The target was a PemK-like protein from Alphaproteobacteria.

Target sequence: MPIPDTVHPANRDWKASLTPGHVVRFRFPVVAEAGHQPVAKRRPCLVLEVFHLSGQRFAKLAYGTSAETRANRGCEVRVNQPDGCAAAGLDRPTRFVGARSIIVSVENPSFEHVSETGSPVMGRLDASLTGRLTVIRKRLRLGATRAKNRSTERKAQRTRTANG

Starting minibinder sequence: EEDIDLSDEELYEILASQVESYDRGYINELMDFIKVLAKHFGKERVRRILRRAAEDSDFARELLEEFLQ

Computed backbone of the complex, before any changes:
């Protein structure tokens, strides 16, 4: 149960504390069927990136699903273990499809509060998945340079310059 | 948070993916993001990338027209 012991002011200020690895409830902008009202789907989404551009805060959200498909296997984070699901606020095994991601302002009205946490944040990836998250983030940012934004504490190591 | 340094191909892939992922009802949110990208990476660079996307997407063409205003 990923419910915090108390509701903190930080939980109410989730927009400022959002970080990669958080799992959020978001009404993912799927296309409605013709002739029907749009039915945006509440999905657990994995925060892949949080960044600022011109004073505004944005999050890159990877779509979460329990469905099995062959597409996007190389860019997924899978949460299969019960403890991992609990940490992330998930009631079932879920895969987060990095290639199915959107970038939204943290002010986007499609973030939906979870009553257990008092914010759209459902939980976060278990520590055992941090390495996988890093790999997916690097892969999704690959391009002309492999510079890294990854040097936090013990960076300064080489090869870690592949992202960024 | 850290600023993102992106190649033209990476920026194109991001914009194309957003165009394909967003329901058209979210045009204002996507346009707001595009304007922020233009401020950070240069209006002409973003315009060029949007023009490329508009060749294959009516939604991207709508975004480009809005961007050029």
């Amino acid at each position: 149960m990923p419910i915090p012991d108390t509701v903190h002011p930080a939980n109410r200020d989730w927009k400022a504390s959002l970080t990669p690895g958080h799992v959020v409830r978001f009404r993912f902008p799927v296309v409605a069927e013709a002739g029907h009202q749009p039915v945006a789907k509440r999905r657990p989404c994995l925060v892949l990136e949080v960044f600022h551009l011109s004073g505004q805060r944005f999050a890159k959200l990877a779509y979460g699903t329990s469905a099995e498909t062959r597409a996007n296997r190389g860019c997924e984070v899978r949460v299969n273990q019960p403890d991992g699901c609990a940490a992330a606020g998930l009631d079932r095994p879920t895969r987060f499809v990095g290639a199915r991601s959107i970038i939204v302002s943290v002010e986007n009205p499609s973030f939906e509060h979870v009553s257990e946490t008092g914010s759209p944040v459902m939980g976060r990836l278990d520590a055992s998945l941090t390495g996988r998250l890093t790999v997916i983030r690097k892969r999704l940012r690959l391009g002309a340079t492999r510079a890294k934004n990854r040097s936090t504490e013990r960076k300064a190591q080489r090869t870690r310059t592949a992202n960024g | 948070e850290e600023d993102i340094d992106l190649s033209d191909e990476e920026l194109y892939e991001i914009l194309a993916s957003q165009v394909e992922s967003y329901d058209r009802g979210y045009i204002n949110e996507l346009m707001d993001f595009i304007k922020v990208l233009a401020k950070h990476f240069g209006k002409e660079r973003v315009r060029r990338i949007l023009r490329r996307a508009a060749e294959d997407s009516d939604f991207a063409r709508e975004l480009l027209e809005e961007f050029l205003q």

All structures and binding effects described here were computed, not measured.

The first variant swapped Y to F at position 26 and E to D at position 29. Its predicted affinity fell far short of that of the starting design, which remained the baseline. Binder Y26, in the loop between the first two helices, had rested against target P29, while binder E29 only grazed target N108. The variant could not be placed reliably, and the old contacts did not explain so large a loss.

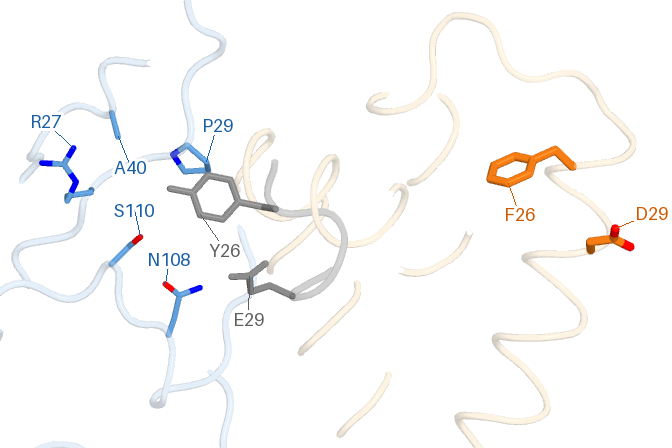
Y to F at position 26 and E to D at position 29 near target P29 and N108, with old side chains gray, new ones orange and target residues blue. Only one of the repeated predictions is pictured each time, with dashes for its possible hydrogen bonds; the description keeps to bonds found in a majority of the models.

Swapping G to Y at position 25 was predicted to enhance affinity. The loop glycine had made no steady contact, whereas the tyrosine lay against target P38, plausibly because aromatic rings stack well on proline. Binder I14 also reached target I103, and binder S17 hydrogen-bonded to the target S101 backbone, although binder Y22 lost its bond to the target I103 backbone. This variant became the baseline.

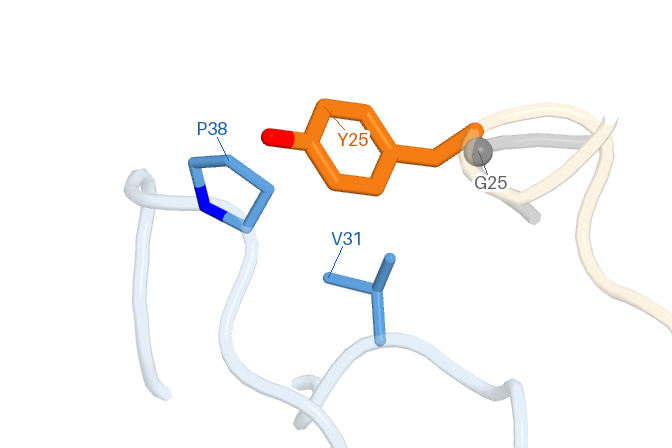
G to Y at position 25, with target V31 and P38.

With Y to H at position 26 and F to M at position 33, computed affinity moved downward. Binder Y26 had touched target P29, V30 and A40 and hydrogen-bonded to the A40 backbone, while binder F33 in helix 2 leaned on target I103. No dependable pose emerged, perhaps because one or both sites needed a larger aromatic surface. Neither swap was kept.

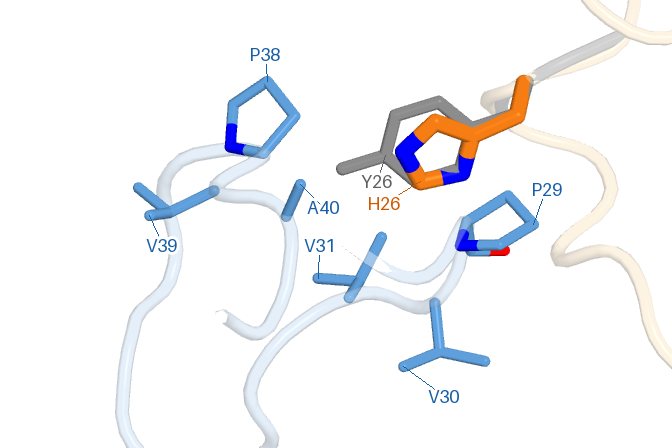
Y to H at position 26, with target P29, V30 and A40.

Bearing I to V at position 4 and Q to M at position 18, the binder was predicted to bind less strongly. Binder residue 4 traded target F51 for L53 and a backbone hydrogen bond with target H52. In helix 1, M18 still touched target I103 but lost the glutamine's contact with target I102 and its bond to the I103 backbone, as might be expected without an amide. New contacts elsewhere did not compensate, and the baseline stood.

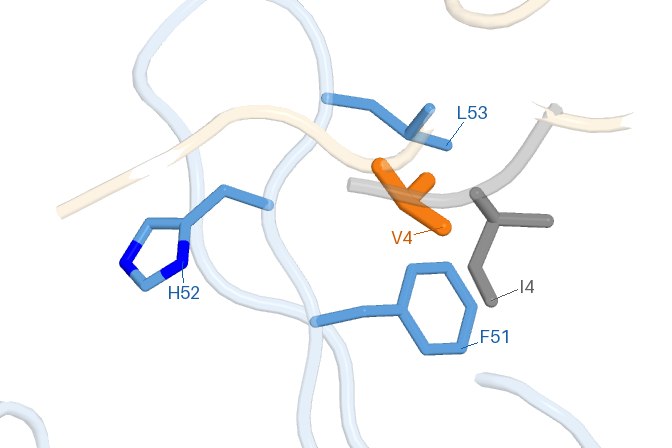
I to V at position 4, with target F51, H52 and L53.

The modelled affinity conferred by E to N at position 13 and Y to F at position 26 trailed the baseline's by a wide margin. The complex was too uncertain to read, and both swaps were dropped. Binder E13 had only brushed target A144, so suspicion fell on removing the Y26 hydroxyl, a likely partner for the target A40 backbone.

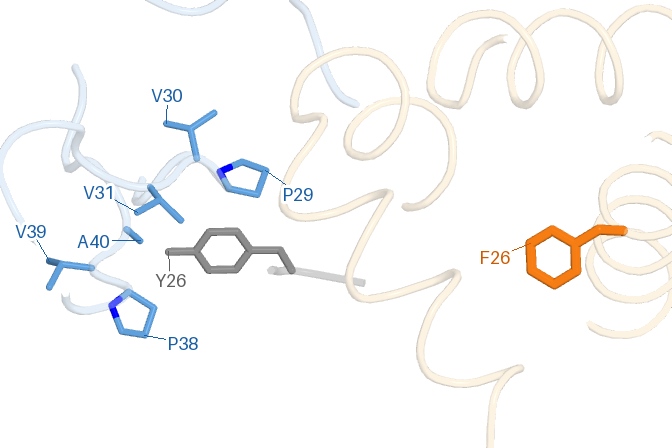
Y to F at position 26, with target P29, V30 and A40.

Compared with the baseline, Q to R at position 18 was predicted to reduce affinity sharply. The glutamine had fitted against target I102 and I103 while hydrogen-bonding to the I103 backbone. Arginine gave no reliable pose and was discarded. Its longer, charged side chain probably suited this hydrophobic patch poorly.

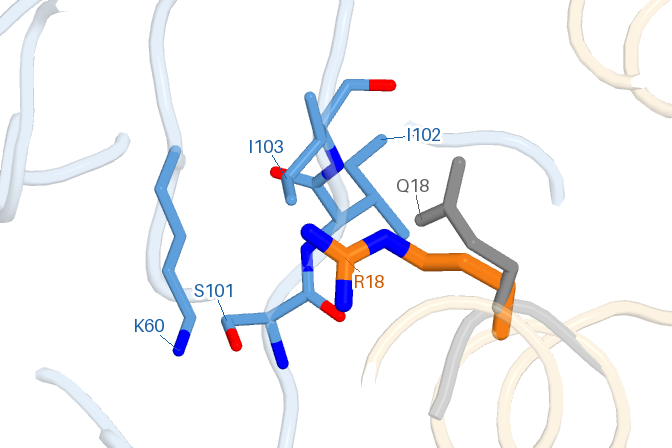
Q to R at position 18, with target K60, I102 and I103.

Under S to L at position 17 and F to Y at position 33, expected affinity dropped steeply. No trustworthy placement was found, and the baseline was retained. Leucine lacked the hydroxyl with which binder S17 had presumably bonded to the target S101 backbone, and tyrosine added a polar group to a ring that had met target I103. Either could have been costly.

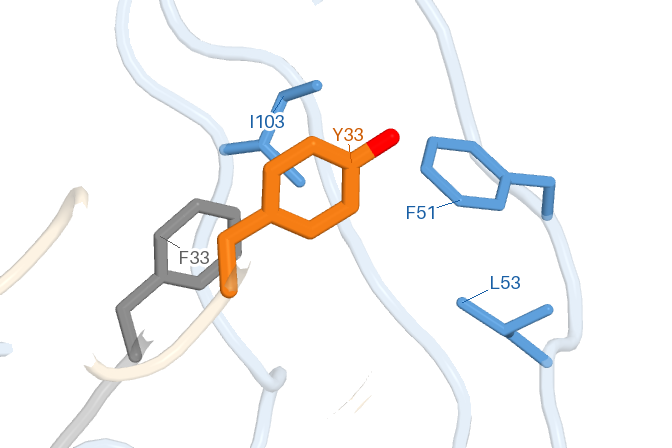
F to Y at position 33, with target F51, L53 and I103.

Carrying D to I at position 23 and Y to L at position 26, the binder was modelled as binding far less strongly. Binder D23 had shared a backbone hydrogen bond with target P29 and touched target V30 and V31, beside the site held by binder Y26. The aliphatic replacements may have disrupted this meeting of loops, but no clear pose was available to check. The variant was set aside.

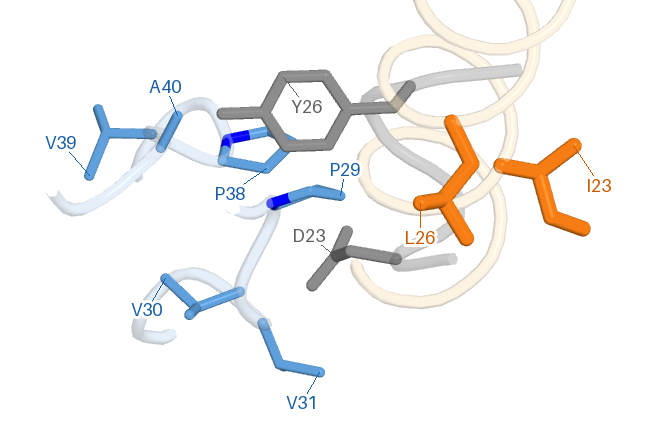
D to I at position 23 and Y to L at position 26, with target P29, V30, V31 and A40.

The predicted affinity from E to D at position 2 and D to N at position 23 greatly exceeded the baseline's. Binder residue 2 stayed peripheral, but in a shifted pose N23 met target P29 and P38 and hydrogen-bonded to the target V30 backbone. A neutral amide may have suited this nonpolar loop better than a charge, though that swap was not isolated. Binder Q18 and Y22 gained bonds to the backbones of target S101 and I103, respectively, while a few other contacts lapsed. Both swaps entered the baseline.

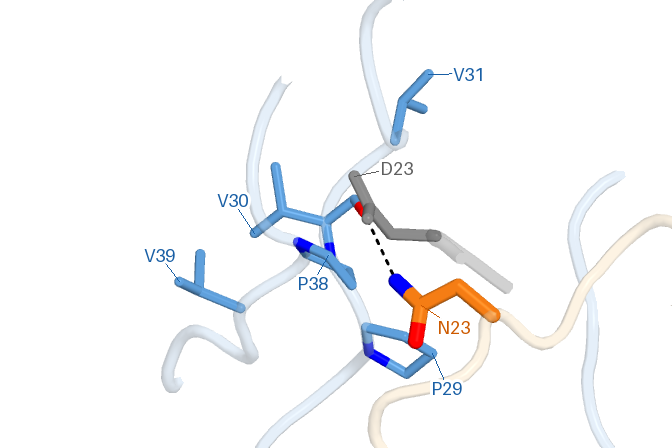
D to N at position 23, with target P29, V30 and P38.

Together, N to P at position 23 and F to M at position 33 were predicted to weaken binding greatly. The pose moved, and binder P23, unable to donate a hydrogen bond, lost the asparagine's contacts and merely skimmed target P109. Binder F33 had spanned target F51, F58 and I103, of which methionine kept only F58. The pair was rejected.

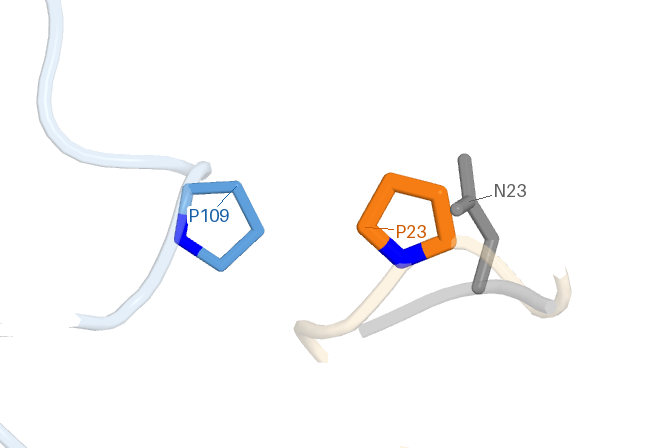
N to P at position 23, with target P109.

After Y to F at position 25 and F to V at position 41, computed affinity fell a long way. Binder Y25 had hydrogen-bonded to target R27 and covered target P38, V39 and A40. In the altered pose, phenylalanine, lacking the hydroxyl, held only P38. The smaller V41 also lost the contact that binder F41 had made with target L53. The baseline was unchanged.

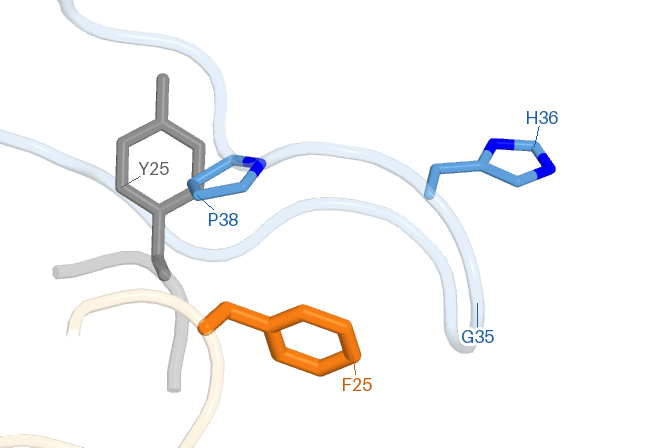
Y to F at position 25, with target G35, H36 and P38.

With E to K at position 13 and F to R at position 33, the binder was expected to bind much more weakly. It found no convincing pose and was not carried forward. Binder E13 had been marginal, so the likelier cause was a charge placed against the hydrophobic target residues F51, F58 and I103.

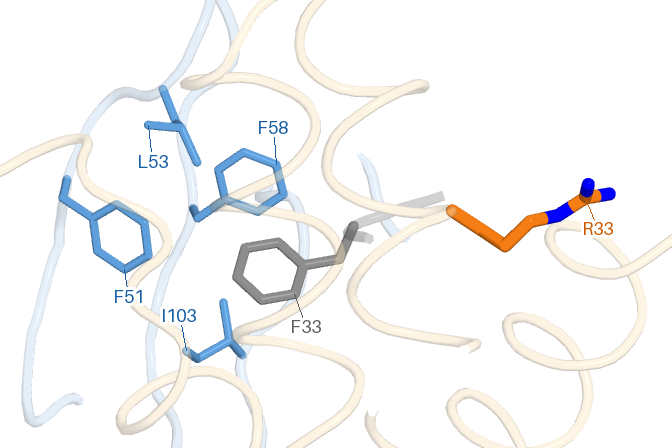
F to R at position 33, with target F51, L53, F58 and I103.

The affinity computed for E to R at position 1 and E to Q at position 29 trailed that of the baseline, which stayed in place. Binder residue 1 lost its faint touch on target H52, and Q29 grazed target N108 much as before. The pose shifted and binder Y25 left target V39 and A40, though the local contacts did not show why.

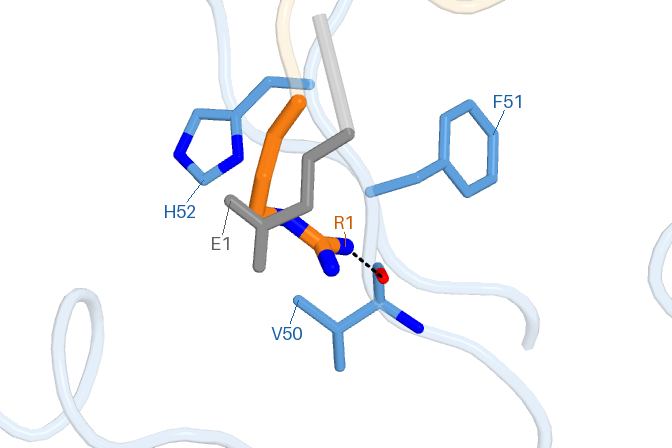
E to R at position 1, with target V50, F51 and H52.

Swapping S to Q at position 21 and N to G at position 23 was predicted to lower affinity. Binder Q21 leaned on target I102 but gave up the serine's hydrogen bond to the target S101 backbone. Glycine, with no side chain, kept none of the asparagine's hold on target P29, V30 and P38. Neither swap was adopted.

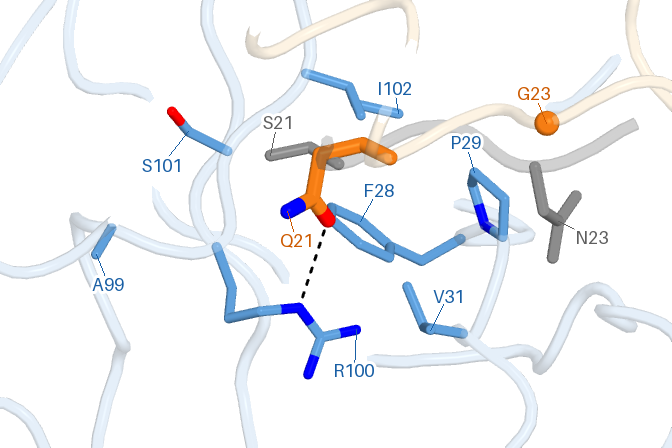
S to Q at position 21 and N to G at position 23, with target P29, S101 and I102.

Under E to D at position 13 and F to Y at position 33, modelled affinity moved sharply downward. No reliable complex emerged, and the baseline held. The first swap conserved charge at the interface's edge, which suggested that the trouble lay in bringing a hydroxyl toward target F51, F58 and I103.

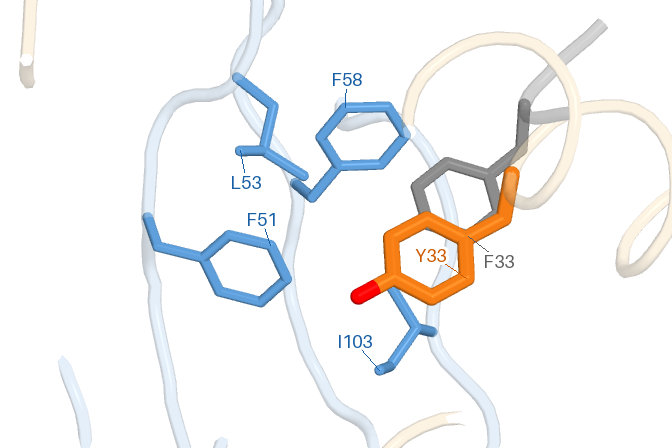
F to Y at position 33, with target F51, F58 and I103.

Bearing S to N at position 21 and I to P at position 27, the binder was predicted to bind more strongly. Binder N21 kept the hydrogen bond to the target S101 backbone and added one to that of target A99, consistent with an amide's longer reach. Binder P27, like the isoleucine, made no steady contact, but might have stiffened the start of helix 2. Binder Y25 gained target P29, while N23 lost its bond to target V30 and Y26 its packing against target R27 and A40. The pair joined the baseline.

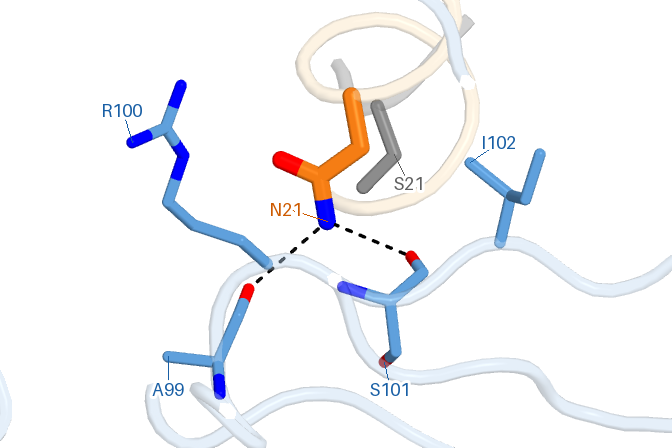
S to N at position 21, with target A99 and S101.

The predicted affinity with E to Q at position 1 and V to I at position 19 roughly equalled the baseline's. Binder Q1 touched target H52 more lightly than the glutamate had, and residue 19 made no steady target contact in either form. Binder Y26 stopped resting on target S110 at little apparent cost. The swaps were not retained.

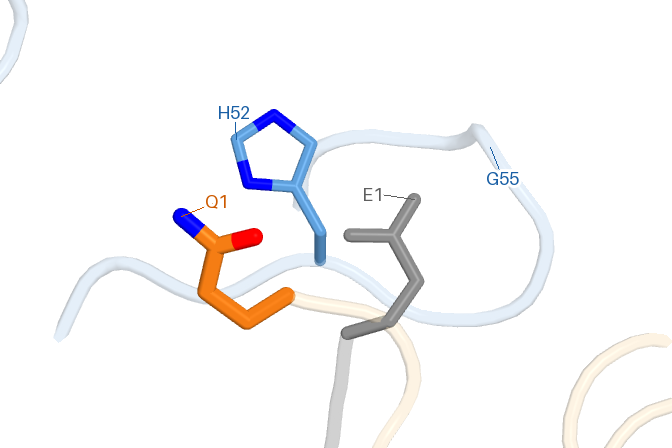
E to Q at position 1, with target H52 and G55.

Relative to the baseline, R to Q at position 24 was predicted to reduce affinity greatly. Binder R24 had only brushed target P38, and glutamine made no steady contact. The pose shifted and binder Y26 lost its packing against target S110. These small contact changes did not account for the size of the loss, and the arginine stayed.

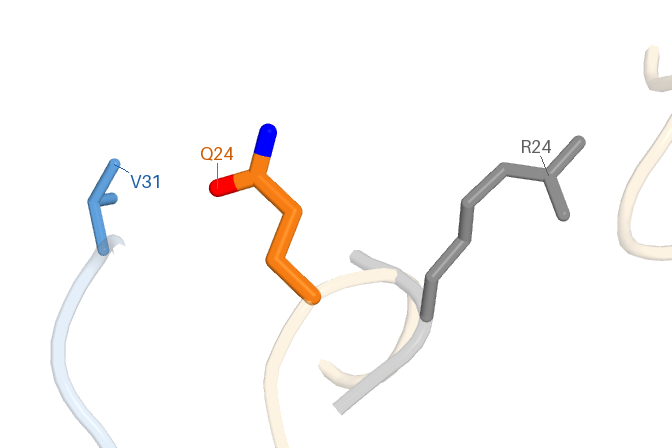
R to Q at position 24, with target V31.

The best design, with predicted binding far better than the start's, combined E to D at position 2, S to N at position 21, D to N at position 23, G to Y at position 25 and I to P at position 27.

Final sequence: EDDIDLSDEELYEILASQVENYNRYYPNELMDFIKVLAKHFGKERVRRILRRAAEDSDFARELLEEFLQ

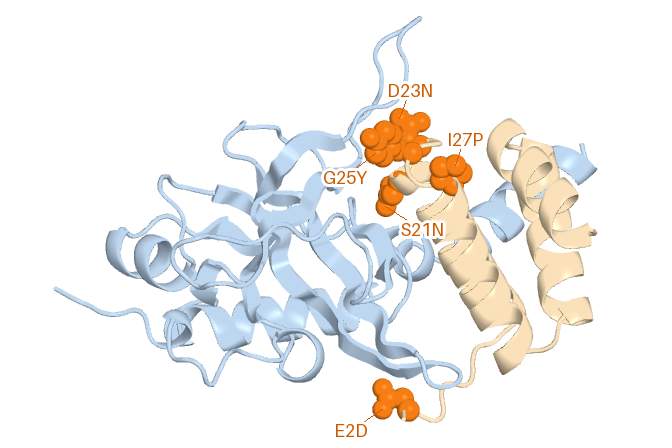
The final complex, with the target pale blue, the binder pale orange and side chains that differ from the start as orange spheres.

Overall, the predictions favored a binder that met this target's exposed backbone with neutral polar groups: Q18, N21 and Y22 bonded along target A99, S101 and I103. They favored tyrosines at binder positions 25 and 26, the first covering target P29 and P38 to A40, the second hydrogen-bonding to target R27 and S110. Hydrophobic binder residues I4, F33 and V36 covered the patch formed by target F51, L53, F58 and I103, and binder E10 and E20 formed salt bridges with target R141 and R146.

In the loop, the predictions favored keeping R24, and designs with asparagine at position 23 fared best. They disfavored arginine at position 18 and every variant that replaced Y26 or F33, even by removing or adding a hydroxyl, although those two positions were only ever changed alongside another.